The target was an orphan protein from Gammaproteobacteria, or possibly one domain of it. Its site combined an exposed β-strand, neighbouring helices bearing hydrophobic side chains, and the C-terminal tail.

Target sequence: MSVISIYQEPKDLFLKLAREGRRAWTSDSKVDTADHLFNYCITAHSLRDWCIKHLSIPEKEFHEVCNTYERLKWCRDIANSSKHFGLMADKKSTVSKVSDIKDELVTITPDGQSSSTTHSRDSFIIEKSNGESELLMMFLFYSFSNWEEIFDKYQIPRYPDSLKTEMFIEFT

Starting design, a 67-residue minibinder: MAKLLDSAERKDYLVEVYEANGLQYPVVIPKDENGEIDESKTQKIFEFSVKELKAMTPEELAEFFVS

Structure prediction before any mutation:
Amino acid sequence: MSVISIYQEPKDLFLKLAREGRRAWTSDSKVDTADHLFNYCITAHSLRDWCIKHLSIPEKEFHEVCNTYERLKWCRDIANSSKHFGLMADKKSTVSKVSDIKDELVTITPDGQSSSTTHSRDSFIIEKSNGESELLMMFLFYSFSNWEEIFDKYQIPRYPDSLKTEMFIEFT
Amino acid sequence: MAKLLDSAERKDYLVEVYEANGLQYPVVIPKDENGEIDESKTQKIFEFSVKELKAMTPEELAEFFVS
Repeated sequence: MSVISIYQEPKDLFLKLAREGRRAWTSDSKVDTADHLFNYCITAHSLRDWCIKHLSIPEKEFHEVCNTYERLKWCRDIANSSKHFGLMADKKSTVSKVSDIKDELVTITPDGQSSSTTHSRDSFIIEKSNGESELLMMFLFYSFSNWEEIFDKYQIPRYPDSLKTEMFIEFT
Repeated sequence: MAKLLDSAERKDYLVEVYEANGLQYPVVIPKDENGEIDESKTQKIFEFSVKELKAMTPEELAEFFVS
């Protein structure tokens, strides 16, 4: 049982994951974006332990399932870098670095019209050890989807499917 | 003038993909509990990466929000 009352079940941490993802995506400063990206990865990786306890299954079995998802290994490596002030030397990391970029964004207004102009914002790109990379938006979307698939596989209660979309879009 | 490229639908959303100024973009339209367009809700301003928009087909972008 968690000491913080709003965190009682894996679905509560799943909601936190969506909140951290949204904060990472909607922040307008590099520092805030980085803070929320770290918090997202820590939360995403912590979900493993919460699910293991909830399901009462062997740790090794559940971690093997999670490790079939490349992006959940990225979450692990990013979370471990914060815990250990860097990547552990005796463990091969799948993430080589999280690099600063200037991302070009288009704005869609409340009336559903596109902006004809774009703007630049500080963001991040996740670079894999094999040289491949992924922009922040796709990382958040697909890693969240990976957890949706795991919750469904094990029939763990979660909120409606719209939660992933609402991480990126707010409605009045 | 925006041109409709594709759409995707599920119980709680209609997603339409438009093209204007050489760039595709999604419009997410909420539905009410009866499955009808909920005209009382509008999306707030949201931002989308131009690189990601260019990397998707219209079909992929429409399905992005309903999957």

All structures and binding effects described here were computed, and none was measured at the bench. Mutations are always in the binder, while residues numbered above 100 belong to the target.

## Variant 1: Tyr25Asn + Glu47Trp

The binder's Tyr25 lay against Ile108 and Ser114. On another strand, Glu47 touched Leu105, formed a salt bridge with Arg121, and hydrogen-bonded to His119 and, through its backbone, to the target's Trp25. The variant was predicted to bind more weakly than the start. It could not be placed reliably on the target, so neither mutation can be singled out.

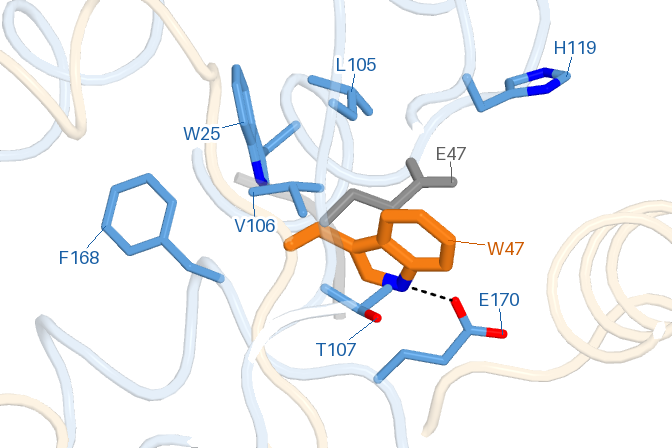
Glu47Trp near the target's Trp25, Leu105 and His119, with the old side chain gray, the new one orange and target residues blue. Here and below, any dashes link polar atoms that lie close in one sampled model; a bond that most other predictions lack is treated as absent in the text.

## Variant 2: Ser40Gln + Glu52Asp

Ser40, in a loop, only grazed Thr172, while Glu52, in the first helix, rested on Leu135 and Met138. The modelled interaction got much stronger, and this became the running best. Gln40 and Asp52 kept the same partners, and the binder's Met56 lost contact with Met138. A shorter acid may sit more comfortably beside that hydrophobic patch, but the contacts do not explain so large a gain.

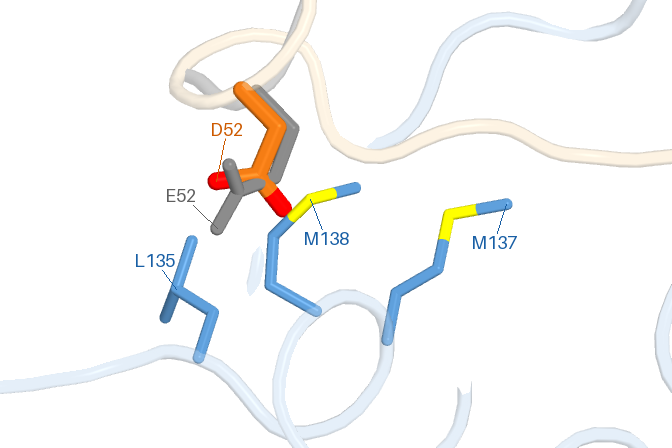
Glu52Asp beside the target's Leu135, Met137 and Met138.

## Variant 3: Ile45Val + Ser67Met

Loop residue Ile45 touched Thr107, Thr109 and Pro110, and the terminal Ser67 brushed Phe141 and Lys164. Together the mutations were predicted to be tolerated, with no real change, and were not kept. Val45 paired its backbone with Glu170 instead, while Met67 leaned on Phe141 and made a backbone hydrogen bond to Lys164. Gains and losses may have cancelled.

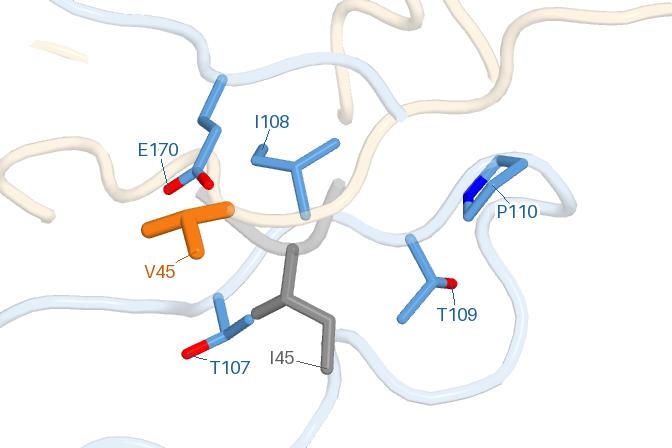
Ile45Val among the target's Thr107, Thr109, Pro110 and Glu170.

## Variant 4: Arg10Lys + Gln43Val

Both positions lie in loops. Arg10 hardly reached Asp161, whereas Gln43 hydrogen-bonded to the Thr109 backbone and touched Phe171. The pair was computed to be unfavorable. Lys10 gained a hydrogen bond to the Asp161 backbone, and Val43 met Ile169 and Phe171. Valine's side chain cannot replace the amide's bond to Thr109, which may have been the cost.

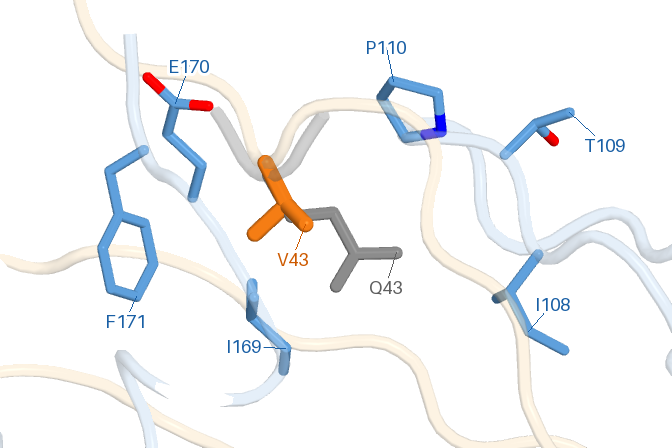
Gln43Val with the target's Thr109, Ile169 and Phe171.

## Variant 5: Val50Lys

At the start of the first helix, Val50 paired its backbone with Glu104 and nestled against that residue, Leu105, Val106 and Thr118. Lysine was predicted to diminish binding. It kept the backbone bond and added a salt bridge to Glu104, but lost Leu105 and Thr118. A surface ion pair was probably poor compensation for snug nonpolar packing.

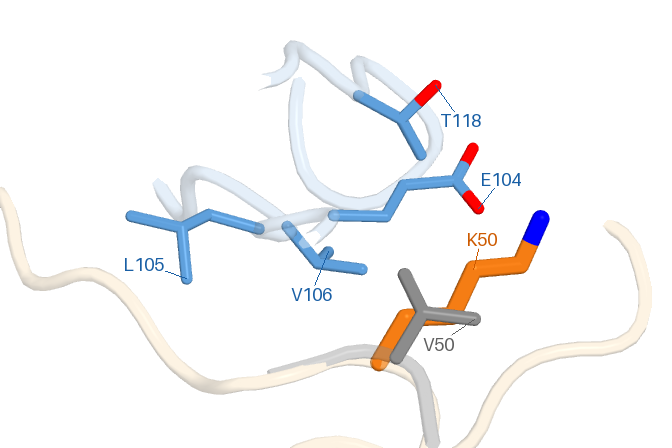
Val50Lys against the target's Glu104, Leu105, Val106 and Thr118.

## Variant 6: Thr42Phe

Thr42, in a loop, held the target's last residue, Thr172, through backbone hydrogen bonds. The modelled interaction was essentially unchanged, and the running best stood. Phe42 made the same bonds, suggesting that the main chain does the work here.

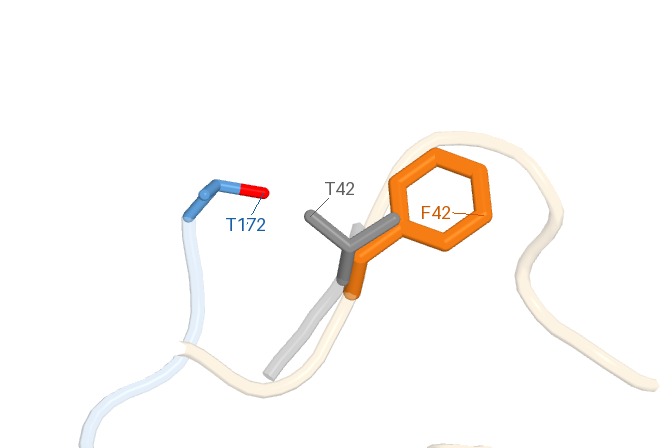
Thr42Phe next to the target's Thr172.

## Variant 7: Ser49Leu

Ser49 ended the binder strand that pairs with the target, and hydrogen-bonded to Asp103. Leucine was predicted to be severely damaging. No trustworthy pose emerged, but a bulky hydrocarbon cannot make that bond and would plausibly crowd the carboxylate.

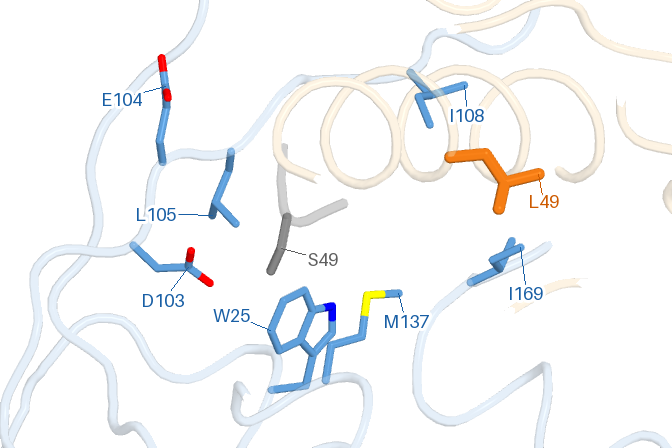
Ser49Leu laid onto the earlier design's pose, near the target's Asp103, Leu105 and Met137.

## Variant 8: Lys41Tyr

Loop residue Lys41 made only glancing contact with Thr172. With tyrosine, the modelled interaction got weaker. The ring just reached Pro110, and the neighbouring Thr42 lost its backbone pairing with Thr172. The mutation may therefore have acted indirectly, unsettling the loop that holds the target's tail.

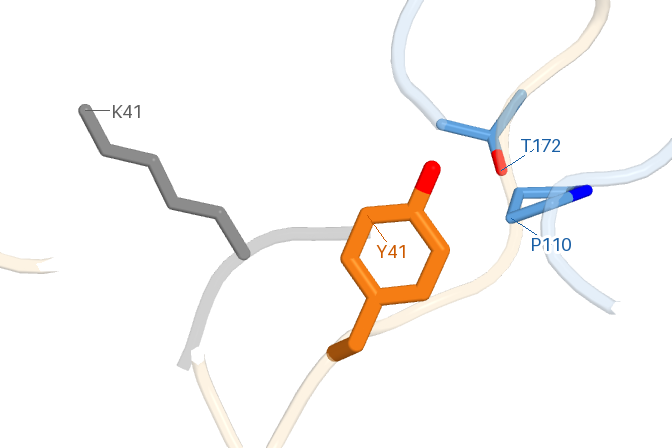
Lys41Tyr with the target's Pro110 and Thr172.

## Variant 9: Gln43Met + Phe46Lys

Gln43 linked the Thr109 backbone and Phe171. Phe46, on the pairing strand, shared a backbone hydrogen bond with Ile108 and covered Ile108 and Ile169. This variant was predicted to bind more weakly. Met43 touched Ile108, Ile169 and Phe171 without bonding to Thr109, and Lys46 kept its backbone bond but packed only against Ile169. Either the missing amide or a charge among isoleucines could be responsible.

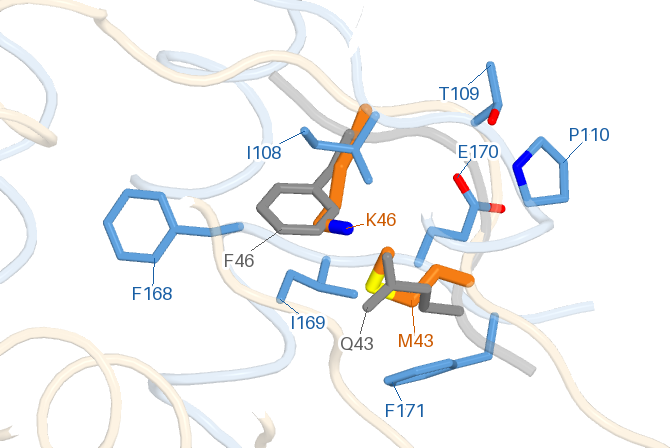
Gln43Met + Phe46Lys around the target's Ile108, Thr109, Ile169 and Phe171.

## Variant 10: Glu47Ile

Glu47 lay on Leu105, hydrogen-bonded to His119 and paired its charge with Arg121. Replacing it was computed to be strongly unfavorable. Ile47 retained Leu105 and picked up the target's Trp25, Phe168 and Glu170, but the links to His119 and Arg121 vanished. That basic corner appears to need a carboxylate, consistent with the earlier variant carrying tryptophan here.

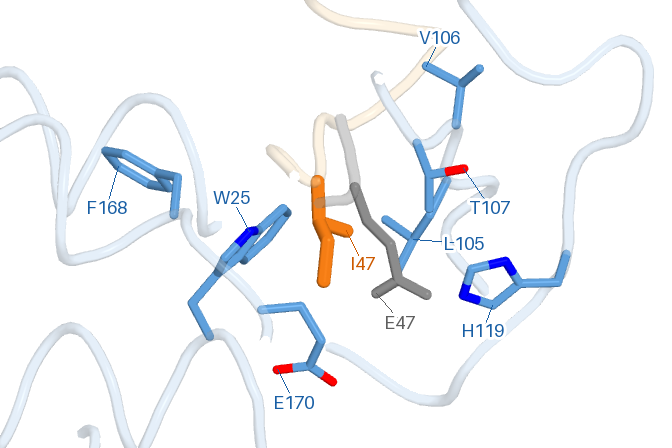
Glu47Ile near the target's Trp25, Leu105, His119, Phe168 and Glu170.

## Variant 11: Tyr25Ile + Phe48Tyr

The binder's Tyr25 spanned Ile108 and the Gly112–Ser114 loop, hydrogen-bonding to the Gly112 backbone. Phe48 paired with Val106 and set its ring against Ile108, Met137 and Met138. The mutations were predicted to diminish binding sharply. Ile25 reached only Ile108, and Tyr48 lost Met138. Releasing the loop and pushing a hydroxyl into a greasy patch are both plausible causes.

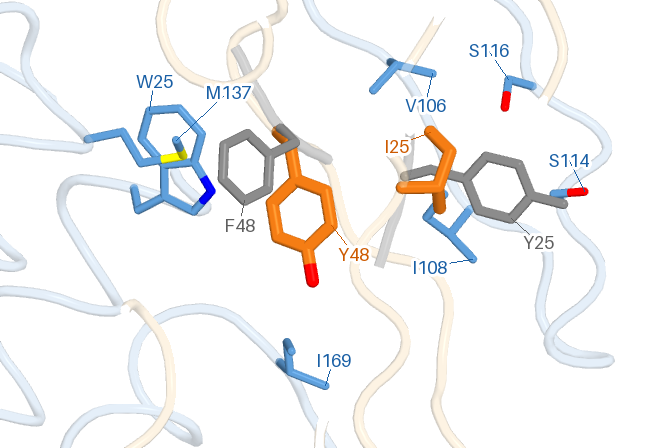
Tyr25Ile + Phe48Tyr with the target's Val106, Ile108, Ser114 and Met137.

## Variant 12: Thr42Met + Phe46Gln

Thr42 held Thr172 by its backbone, and Phe46 sat over Ile108 and Ile169. The modelled interaction became far weaker, with no dependable placement of the binder. Since position 42 had accepted phenylalanine, suspicion falls on a flexible, polar glutamine beside the isoleucines, though it was not tested alone.

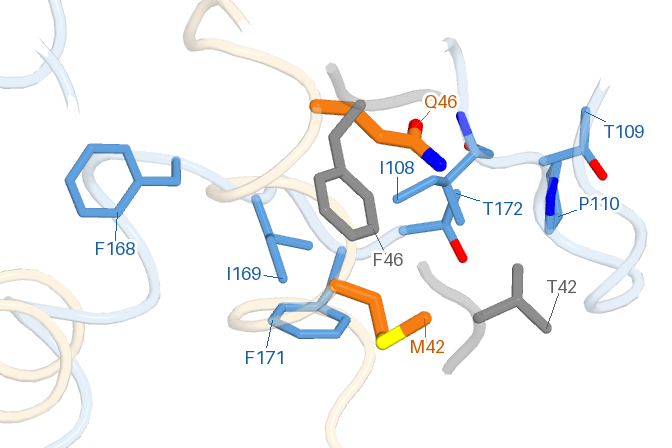
Thr42Met + Phe46Gln laid onto the earlier design's pose, by the target's Ile108, Ile169 and Thr172.

## Variant 13: Pro26Asn + Ile45Val

Pro26, in a strand, touched Ile108, and Ile45 lay along Thr107, Thr109 and Pro110. The combination was predicted to be damaging. Both new residues made backbone bonds to Glu170, and the binder shifted: its Leu23 reached the target's Arg19 and Arg22, while its Val28 and Pro30 left Phe171. Val45 had been tolerated in another pair, so losing proline's rigidity seems the likelier cause.

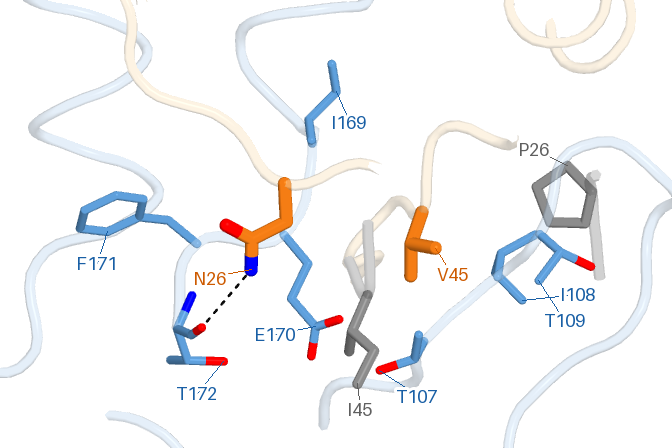
Pro26Asn + Ile45Val near the target's Ile108, Glu170 and Thr172.

## Variant 14: Asp12Asn + Tyr18Phe

Loop residue Asp12 skimmed Asp161 and Ser162, and strand residue Tyr18 had no persistent target contact. This variant was predicted to bind more tightly and became the running best. Neither position changed its contacts, so these offer no explanation. Removing a negative charge near Asp161 may have eased repulsion, or Phe18 may have helped the binder's own fold.

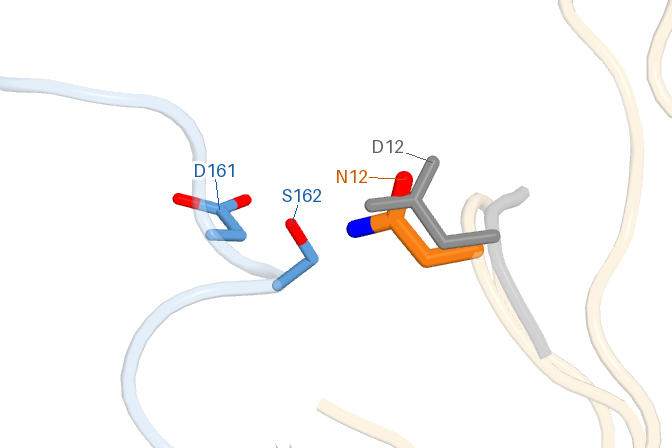
Asp12Asn beside the target's Asp161 and Ser162.

## Variant 15: Lys41Asn + Gln43Leu

Lys41 sat at the edge of Thr172's reach, while Gln43 bonded to the Thr109 backbone and touched Pro110 and Phe171. The pair was computed to be highly unfavorable. Asn41 remained peripheral, and Leu43 kept the packing but not the hydrogen bond. That echoed the other Gln43 replacements, although Lys41 had also proved sensitive on its own.

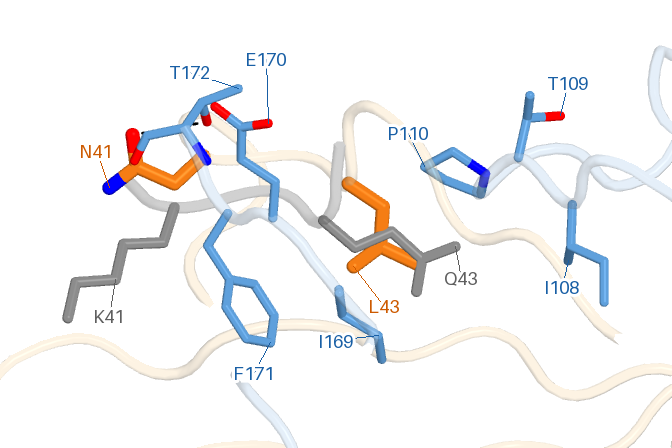
Lys41Asn + Gln43Leu with the target's Thr109, Pro110, Phe171 and Thr172.

## Variant 16: Phe48Leu + Ser49Asn

Phe48 pressed against Ile108, Met137 and Met138, and Ser49 bonded to Asp103. Predicted binding was much weaker. Asn49 preserved the Asp103 bond, whereas Leu48 kept only its backbone pairing with Val106. Leucine was probably too small to fill the ring's place.

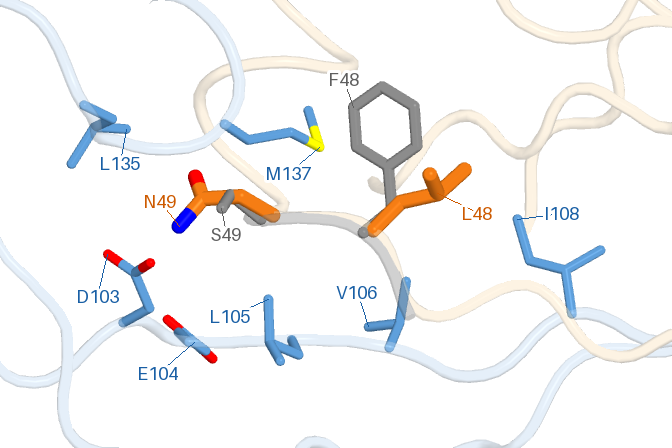
Phe48Leu + Ser49Asn among the target's Asp103, Val106, Ile108 and Met137.

## Variant 17: Phe46Thr

Phe46 still paired with the Ile108 backbone and laid its ring on Ile108 and Ile169. Threonine was predicted to boost binding and joined the running best. Thr46 gave up that packing but kept the backbone bond, and Glu47 regained its backbone bond to the target's Trp25. The ring was thus dispensable. Unlike lysine or glutamine, threonine is short and β-branched, and may have steadied the strand.

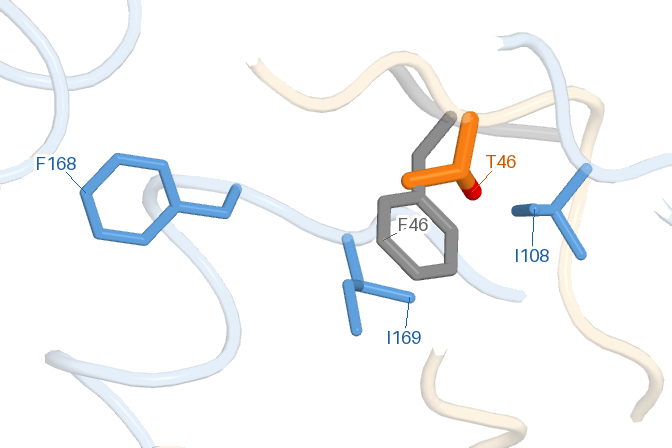
Phe46Thr by the target's Ile108, Phe168 and Ile169.

## Variant 18: Phe48Asn + Phe64Tyr

Phe48 now contacted Ile108, Met137 and Ile169, and Phe64, in the second helix, met Met138 and Phe141. These mutations were predicted to be very damaging, and no reliable pose was found. Both brought polar groups to a hydrophobic surface, where shedding their water would presumably be costly.

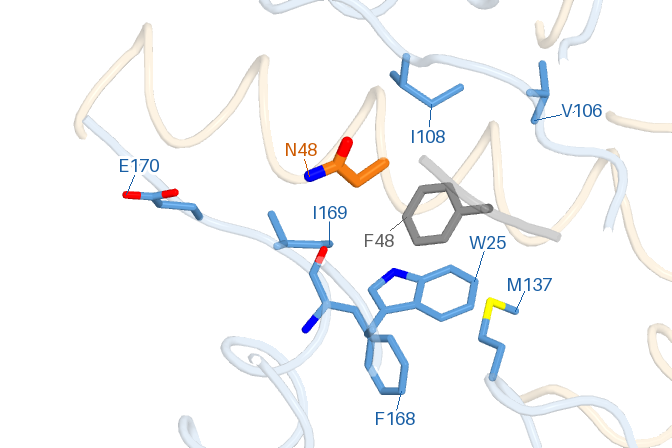
Phe48Asn laid onto the earlier design's pose, near the target's Val106, Ile108, Met137 and Ile169.

## What this target wants from a binder

The best design was variant 17, carrying Asp12Asn + Tyr18Phe + Ser40Gln + Phe46Thr + Glu52Asp. It was predicted to bind far more tightly than the start, with a confidently modelled interface.

Final sequence: MAKLLDSAERKNYLVEVFEANGLQYPVVIPKDENGEIDEQKTQKITEFSVKDLKAMTPEELAEFFVS

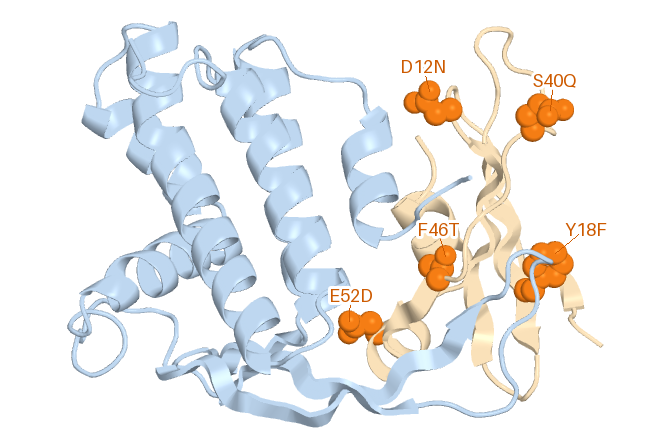
The final complex, with the target pale blue, the binder pale orange and side chains that differ from the start as orange spheres.

The predictions favored backbone pairing along two stretches: binder residues 46–50 with the target's Glu104–Ile108 strand, and residues 42 and 44 with its tail. Along the first, they preferred threonine at 46, an acid at 47 facing His119 and Arg121, and phenylalanine at 48 against Ile108 and Met137. Position 49 suited a small hydrogen-bond donor for Asp103, and position 50 a compact hydrophobe.

Evidence from paired mutations, which is less certain and includes that for Phe48, supported keeping Tyr25, Pro26, Gln43 and Phe64, and adopting Gln40 with Asp52 and Asn12 with Phe18. The predictions argued against long polar side chains at 46, hydrophobic replacements at 43, 47 or 49, smaller or more polar residues at 48, lysine at 50, and replacing Lys41 despite its marginal contact.